# Side-chain replacements in a minibinder against a Streptomyces probable phosphoglycerate mutase

Target, a probable phosphoglycerate mutase from an unclassified Streptomyces: MWTRPSSHLVRRLVSVFSSPLIRAMRTAELAGLTGVQPDPDLVEWDYGGYEGLTAEQIQESRPGWDLWRDGVVAGGTDRPGEQLQQVAARTDAVLDRIRPLLGEGDVAVVAHGHLARVLTVRWLGLDASAACLLGHPHPGTLSFLAVEHGQPVISAWNVP

Starting 64-residue minibinder: MKKKLSSDDDAYDPTNLEAMMGNLFFFSKYKRKQKNEKYLTDEEAYEIYLTAKEKAEEEVKKHQ

The binder's strand, N23 to S28, paired with two target strands, around V109 and S143. Its long N-terminal loop ran past target R23 and Y47, while its helix lay against target L9, L30 and L142. All structures and binding effects described here were computed, not measured. Each round altered the parent sequence, meaning the best design up to that point.

## Round 1: L24R

Binder L24, in the strand, rested against target L142. With L24R included, the binder was predicted to fall far short of the parent sequence. Arginine reached target T27 and hydrogen-bonded to the G140 backbone, but these contacts probably could not repay the cost of placing a charge among nonpolar side chains.

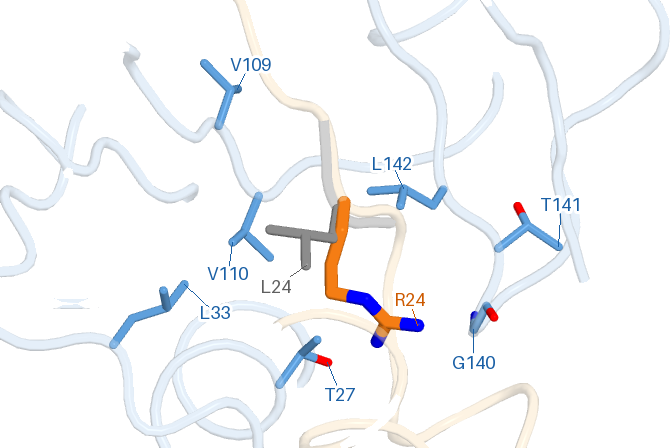
L24R near target T27, G140 and L142, with the old side chain gray, the new one orange and target residues blue. Each close-up shows one of several predicted models, with close polar atoms joined by dashes; only those that persist from model to model count as bonds in the text.

## Round 2: Y39T/E44Q/A56I

Binder loop residue Y39 hydrogen-bonded to the backbone of target L102 and G103. In the helix, E44 formed a salt bridge with target R12, and A56 grazed target L30. With all three replacements introduced, predicted affinity fell sharply. Threonine lost those backbone bonds and glutamine reduced the salt bridge to a hydrogen bond, which together may have outweighed isoleucine's new packing against target T27 and L30.

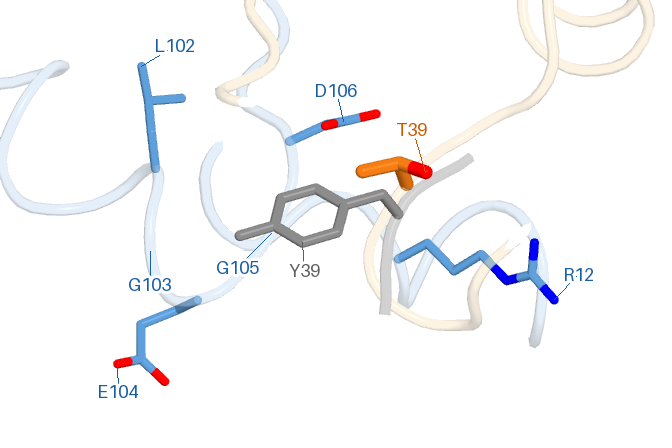
Y39T beside target R12 and residues L102 to D106.

## Round 3: L5I/S6I/G22S

In the binder's long loop, L5 touched target Y47 and Y50, while the backbones of S6 and G22 bonded to target R23. Introducing L5I/S6I/G22S lowered modelled binding. I5 exchanged target Y50 for W65, and S22 bonded to target T27 and A111. Binder positions 6, 8 and 22 all lost their backbone bonds to target R23, a plausible cause that could not be assigned to one replacement.

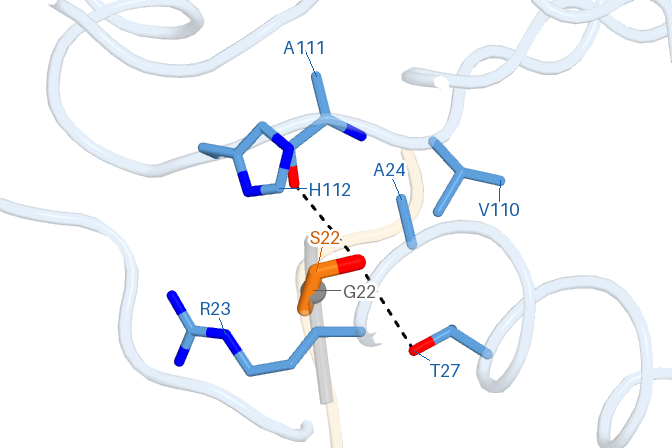
G22S among target R23, A24, T27 and A111.

## Round 4: G22I

Binder G22, just before the strand, bonded through its backbone to target R23, T27 and G140. If G22I was made alone, binding was expected to be poorer. Isoleucine added contacts with target A24 and V110 to H112, but the bonds from binder positions 6, 8 and 22 to target R23 disappeared again. Its branched bulk probably displaced the loop.

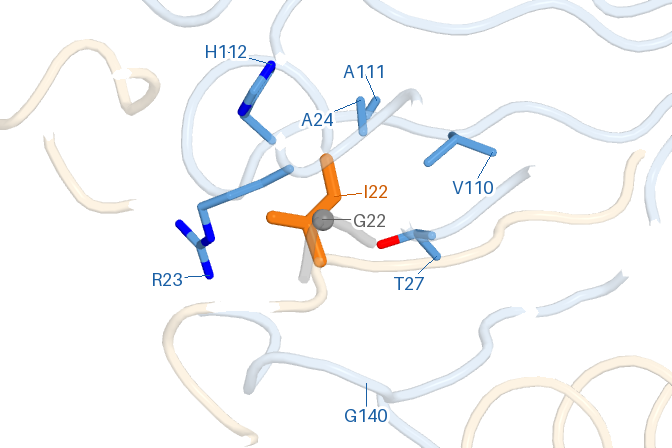
G22I among target R23, A24, V110 and H112.

## Round 5: E18L/Y46F/I48T

Binder loop residue E18 touched target P139. In the helix, Y46 met target L142 and bonded to the P160 backbone, while I48 lay against target L9 and V10. For E18L/Y46F/I48T, the model expected binding to fall steeply. Leucine and phenylalanine scarcely reached the old partners, and threonine met target A31 instead. Losing both a hydroxyl bond and nonpolar packing may have loosened the helix.

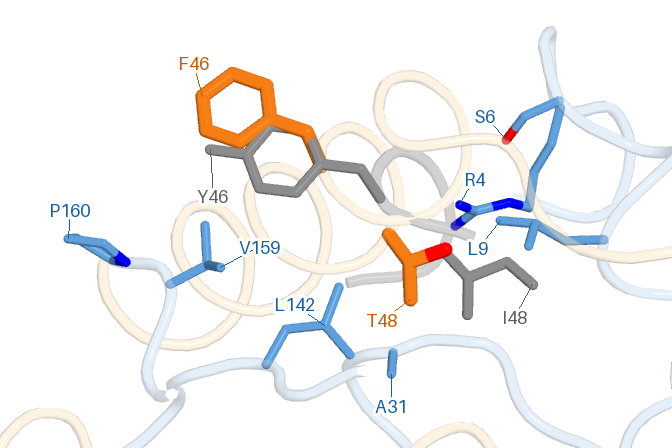
I48T and Y46F with target L9, A31, L142 and P160.

## Round 6: Y39R

Besides bonding to target L102 and G103, binder Y39 lay across target G105 and D106. For the Y39R variant, the computed strength of binding persisted, and the parent sequence was retained. Arginine kept those contacts and added a salt bridge to D106, although binder K38 let go of target G103 and E104. Unlike threonine, arginine was apparently long enough to do tyrosine's job.

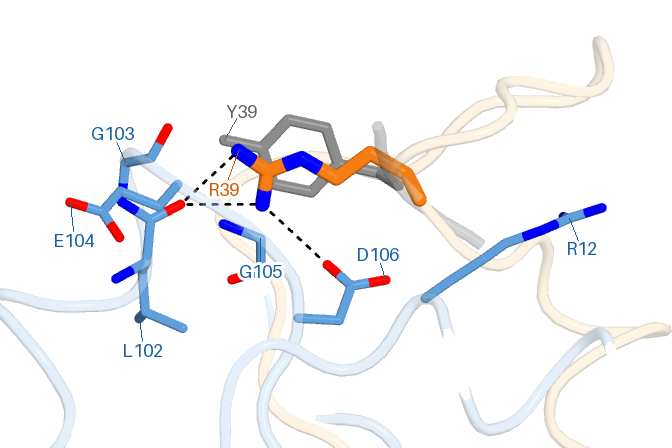
Y39R beside target L102, G103, G105 and D106.

## Round 7: E59F

Binder E59, late in the helix, formed a salt bridge with target R26. As long as E59F was included, the binder was predicted to underperform the parent sequence. Phenylalanine found no lasting partner, so the replacement seemingly gave up a charge pair for nothing.

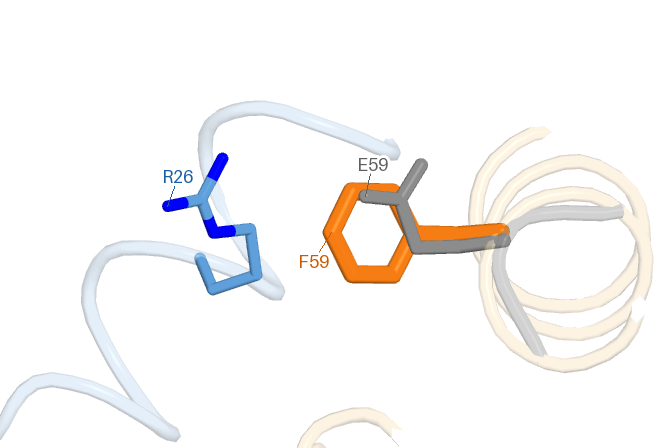
E59F near target R26.

## Round 8: K4P/L5I/D8P

Binder loop residues K4 and L5 lay against target G52 and the Y47 and Y50 rings, respectively. Binder D8 paired with target R79 but sat near the like charge of E51. With K4P/L5I/D8P introduced, modelled affinity held steady, and the parent sequence stayed. P4 spread over target G52 to T54, I5 reached target W65, and P8 met target L21, R23, E44 and H112. Binder D10 inherited both the salt bridge and the repulsion, perhaps explaining the even trade.

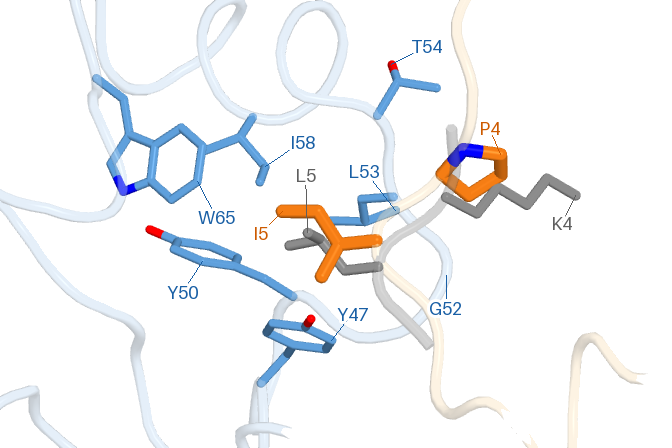
L5I and K4P with target Y47, G52, T54 and W65.

## Round 9: K2Y

Binder K2, near the start of the chain, only brushed target T54 and E56. Introducing K2Y left predicted binding essentially unchanged, and it was not adopted. Tyrosine packed against both residues, suggesting that extra contact at this edge was worth little.

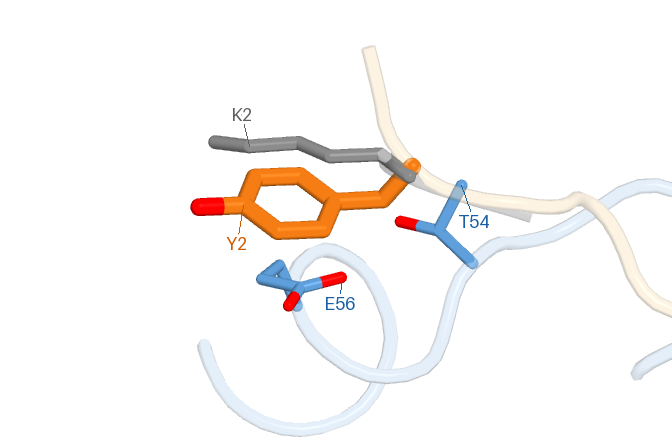
K2Y beside target T54 and E56.

## Round 10: Y49H

Binder helix residue Y49 bonded to the backbone of target G140 and touched T141, L142 and P160. If Y49H was made, binding was expected to be better, and this variant became the parent sequence. Histidine kept the latter three contacts and bonded to the P160 backbone instead, while binder Y46 reached target V159. The smaller polar ring may have let the helix settle against the target's C-terminus.

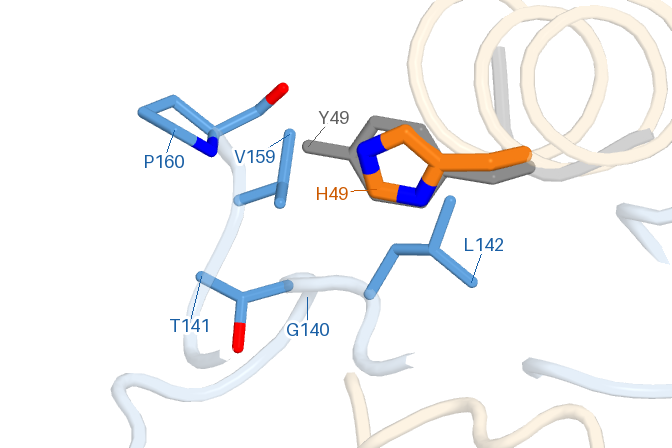
Y49H among target G140, T141, L142 and P160.

## Round 11: S6T/G22A/F25M

Binder S6 and G22 made backbone bonds to target R23, while strand residue F25 contacted target V109, A116, S143, L145 and W157. For S6T/G22A/F25M, the model expected binding to rise, and all three were carried forward. T6 kept its bond, A22 traded its own for packing against target R23 and A24, and M25 lay against target V109, A116 and L119. A methyl group may have fitted where isoleucine was too large, and flexible methionine may have suited the nonpolar pocket, but no replacement was tested alone.

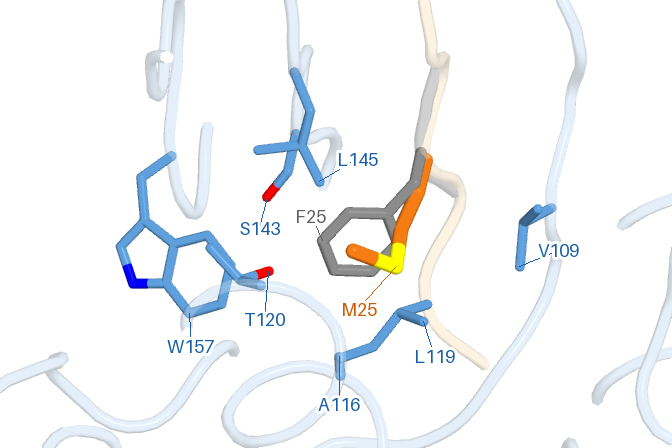
F25M among target V109, A116, L119 and W157.

## Round 12: N23L/K38N/H49Y

Binder N23, opening the strand, hydrogen-bonded to target T141 and the backbones of G113 and H138. Binder loop residue K38 touched target E104, and H49 bonded to target V159 and P160. For the N23L/K38N/H49Y variant, the predicted strength of binding shrank. Leucine packed broadly but could not make asparagine's side-chain bonds, while N38 gained a backbone bond to target D106. The lost polar bonds probably mattered, although H49Y also undid an earlier gain.

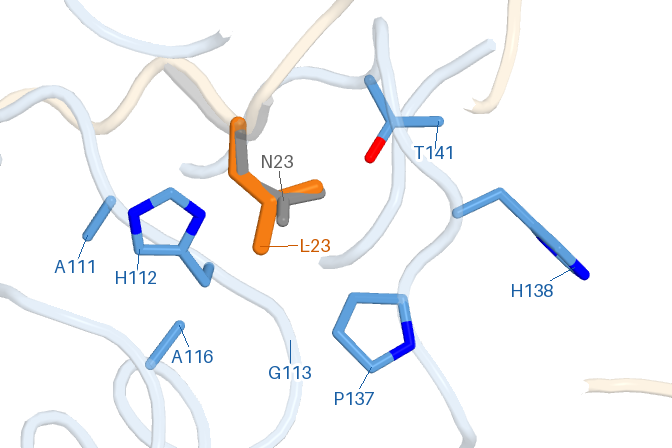
N23L among target H112, G113, H138 and T141.

## Round 13: A22Y/F27W/I48L

Binder A22 sat against target R23 and A24, and I48 against target S6, L9 and V10. Strand residue F27 filled a pocket lined by target L95, I98, V109, L119, W123 and L145. With A22Y/F27W/I48L included, the binder was expected to trail the parent sequence by a wide margin. Y22 lost the backbone bond to target G140, L48 made only glancing contacts, and W27 kept the pocket while adding target L102. Crowding by the larger rings or looser helix packing could have been responsible.

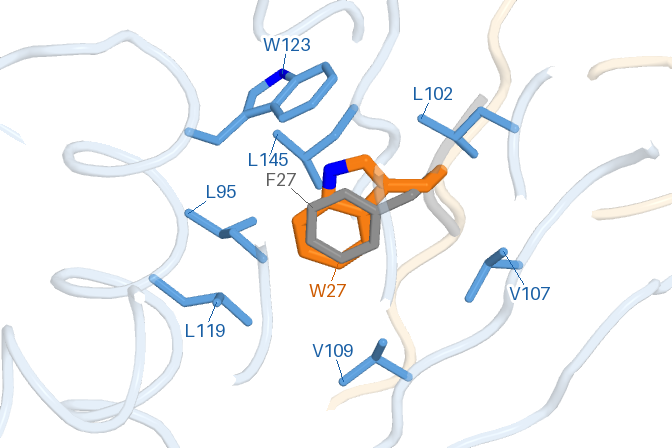
F27W among target L95, L102, L119, W123 and L145.

## Round 14: D9N/L40N/A52R

In the binder's loops, D9 touched target L21 and I22, and L40 contacted target L9 and D106. Helix residue A52 faced target L30 and A31. With D9N/L40N/A52R introduced, computed affinity dropped greatly. N9 preserved its contacts, N40 lost its hold, and R52 extended to target G140 and L142. Removing a nonpolar anchor and forcing a long, charged side chain into alanine's space were the likelier causes.

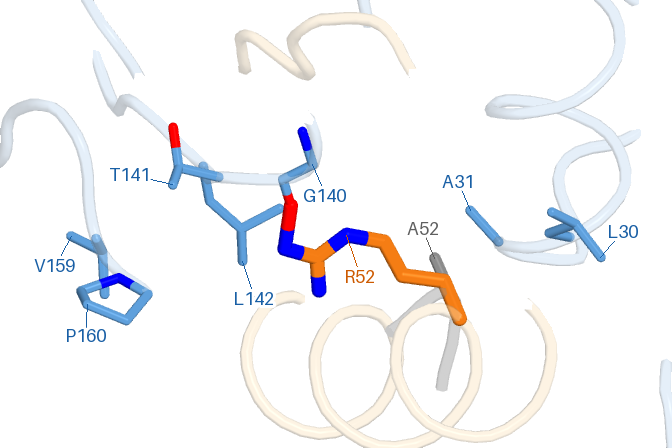
A52R with target L30, A31, G140 and L142.

## Round 15: D42Y

Binder D42, early in the helix, touched target F144 and hydrogen-bonded to S155. Introducing D42Y raised predicted binding, and it entered the parent sequence. Tyrosine gave up that bond but covered target L142, F144 and A156. This nonpolar strand surface probably suited an aromatic ring better than a carboxylate.

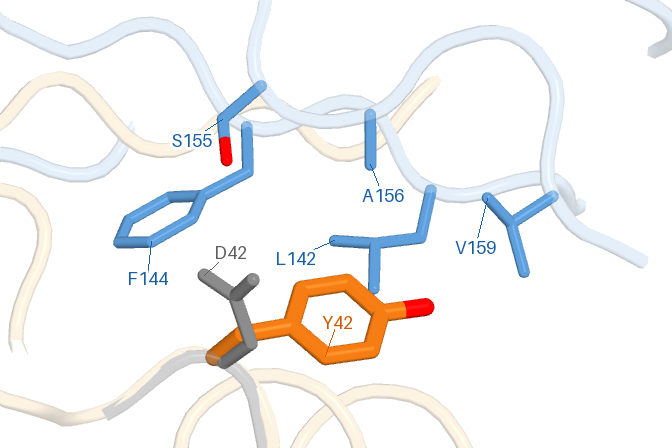
D42Y beside target L142, F144, S155 and A156.

## Round 16: Y12L

Binder loop residue Y12 leaned on target I22 and R23. If Y12L was made, modelled binding was poorer. Leucine touched the same residues, so its own contacts did not explain the decline. The cause may have been indirect, since binder T6 and N23 lost bonds to target R23 and P137, respectively.

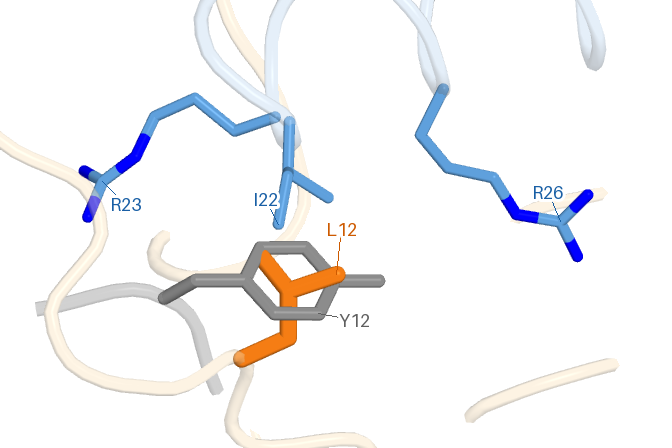
Y12L beside target I22, R23 and R26.

## Round 17: E47D

Binder helix residue E47 rested on target L9. For E47D, the model expected binding to hold, and the parent sequence was kept. The shorter aspartate hardly reached L9, suggesting that this contact contributed little.

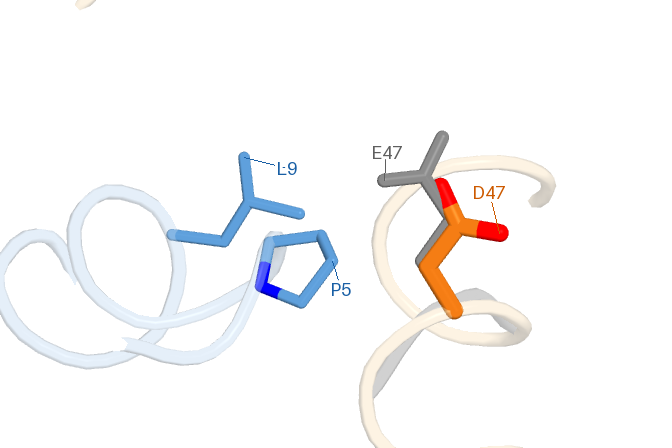
E47D near target P5 and L9.

## The design with S6T/G22A/F25M/D42Y/Y49H

The best design emerged from round 15 and was predicted to bind far better than the starting minibinder, with a confidently modelled interface.

Final sequence: MKKKLTSDDDAYDPTNLEAMMANLMFFSKYKRKQKNEKYLTYEEAYEIHLTAKEKAEEEVKKHQ

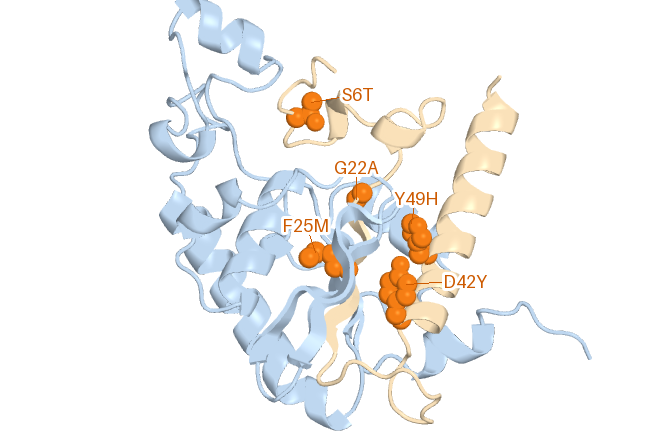
The final complex, with the target pale blue, the binder pale orange and side chains that differ from the start shown as orange spheres.

The predictions favored a binder strand paired with the target on both sides, with nonpolar side chains at positions 24 to 27 and, tentatively, a hydrogen-bonding asparagine at 23. On the binder's helix, they favored tyrosine at 42 over target F144, histidine at 49 beside target P160, and glutamate at 59 opposite target R26. In its loops, they preferred tyrosine to leucine at 12, a very small residue at 22, and a long hydrogen-bond donor at 39. Grouped replacements suggested, less firmly, keeping binder L40, E44, Y46, I48 and A52, whereas positions 2, 4, 5, 8 and 47 tolerated some change.

The changes to avoid, by these predictions, were charge at binder position 24, bulk at 22, and nonpolar replacements that removed a hydrogen bond or salt bridge without compensating contacts.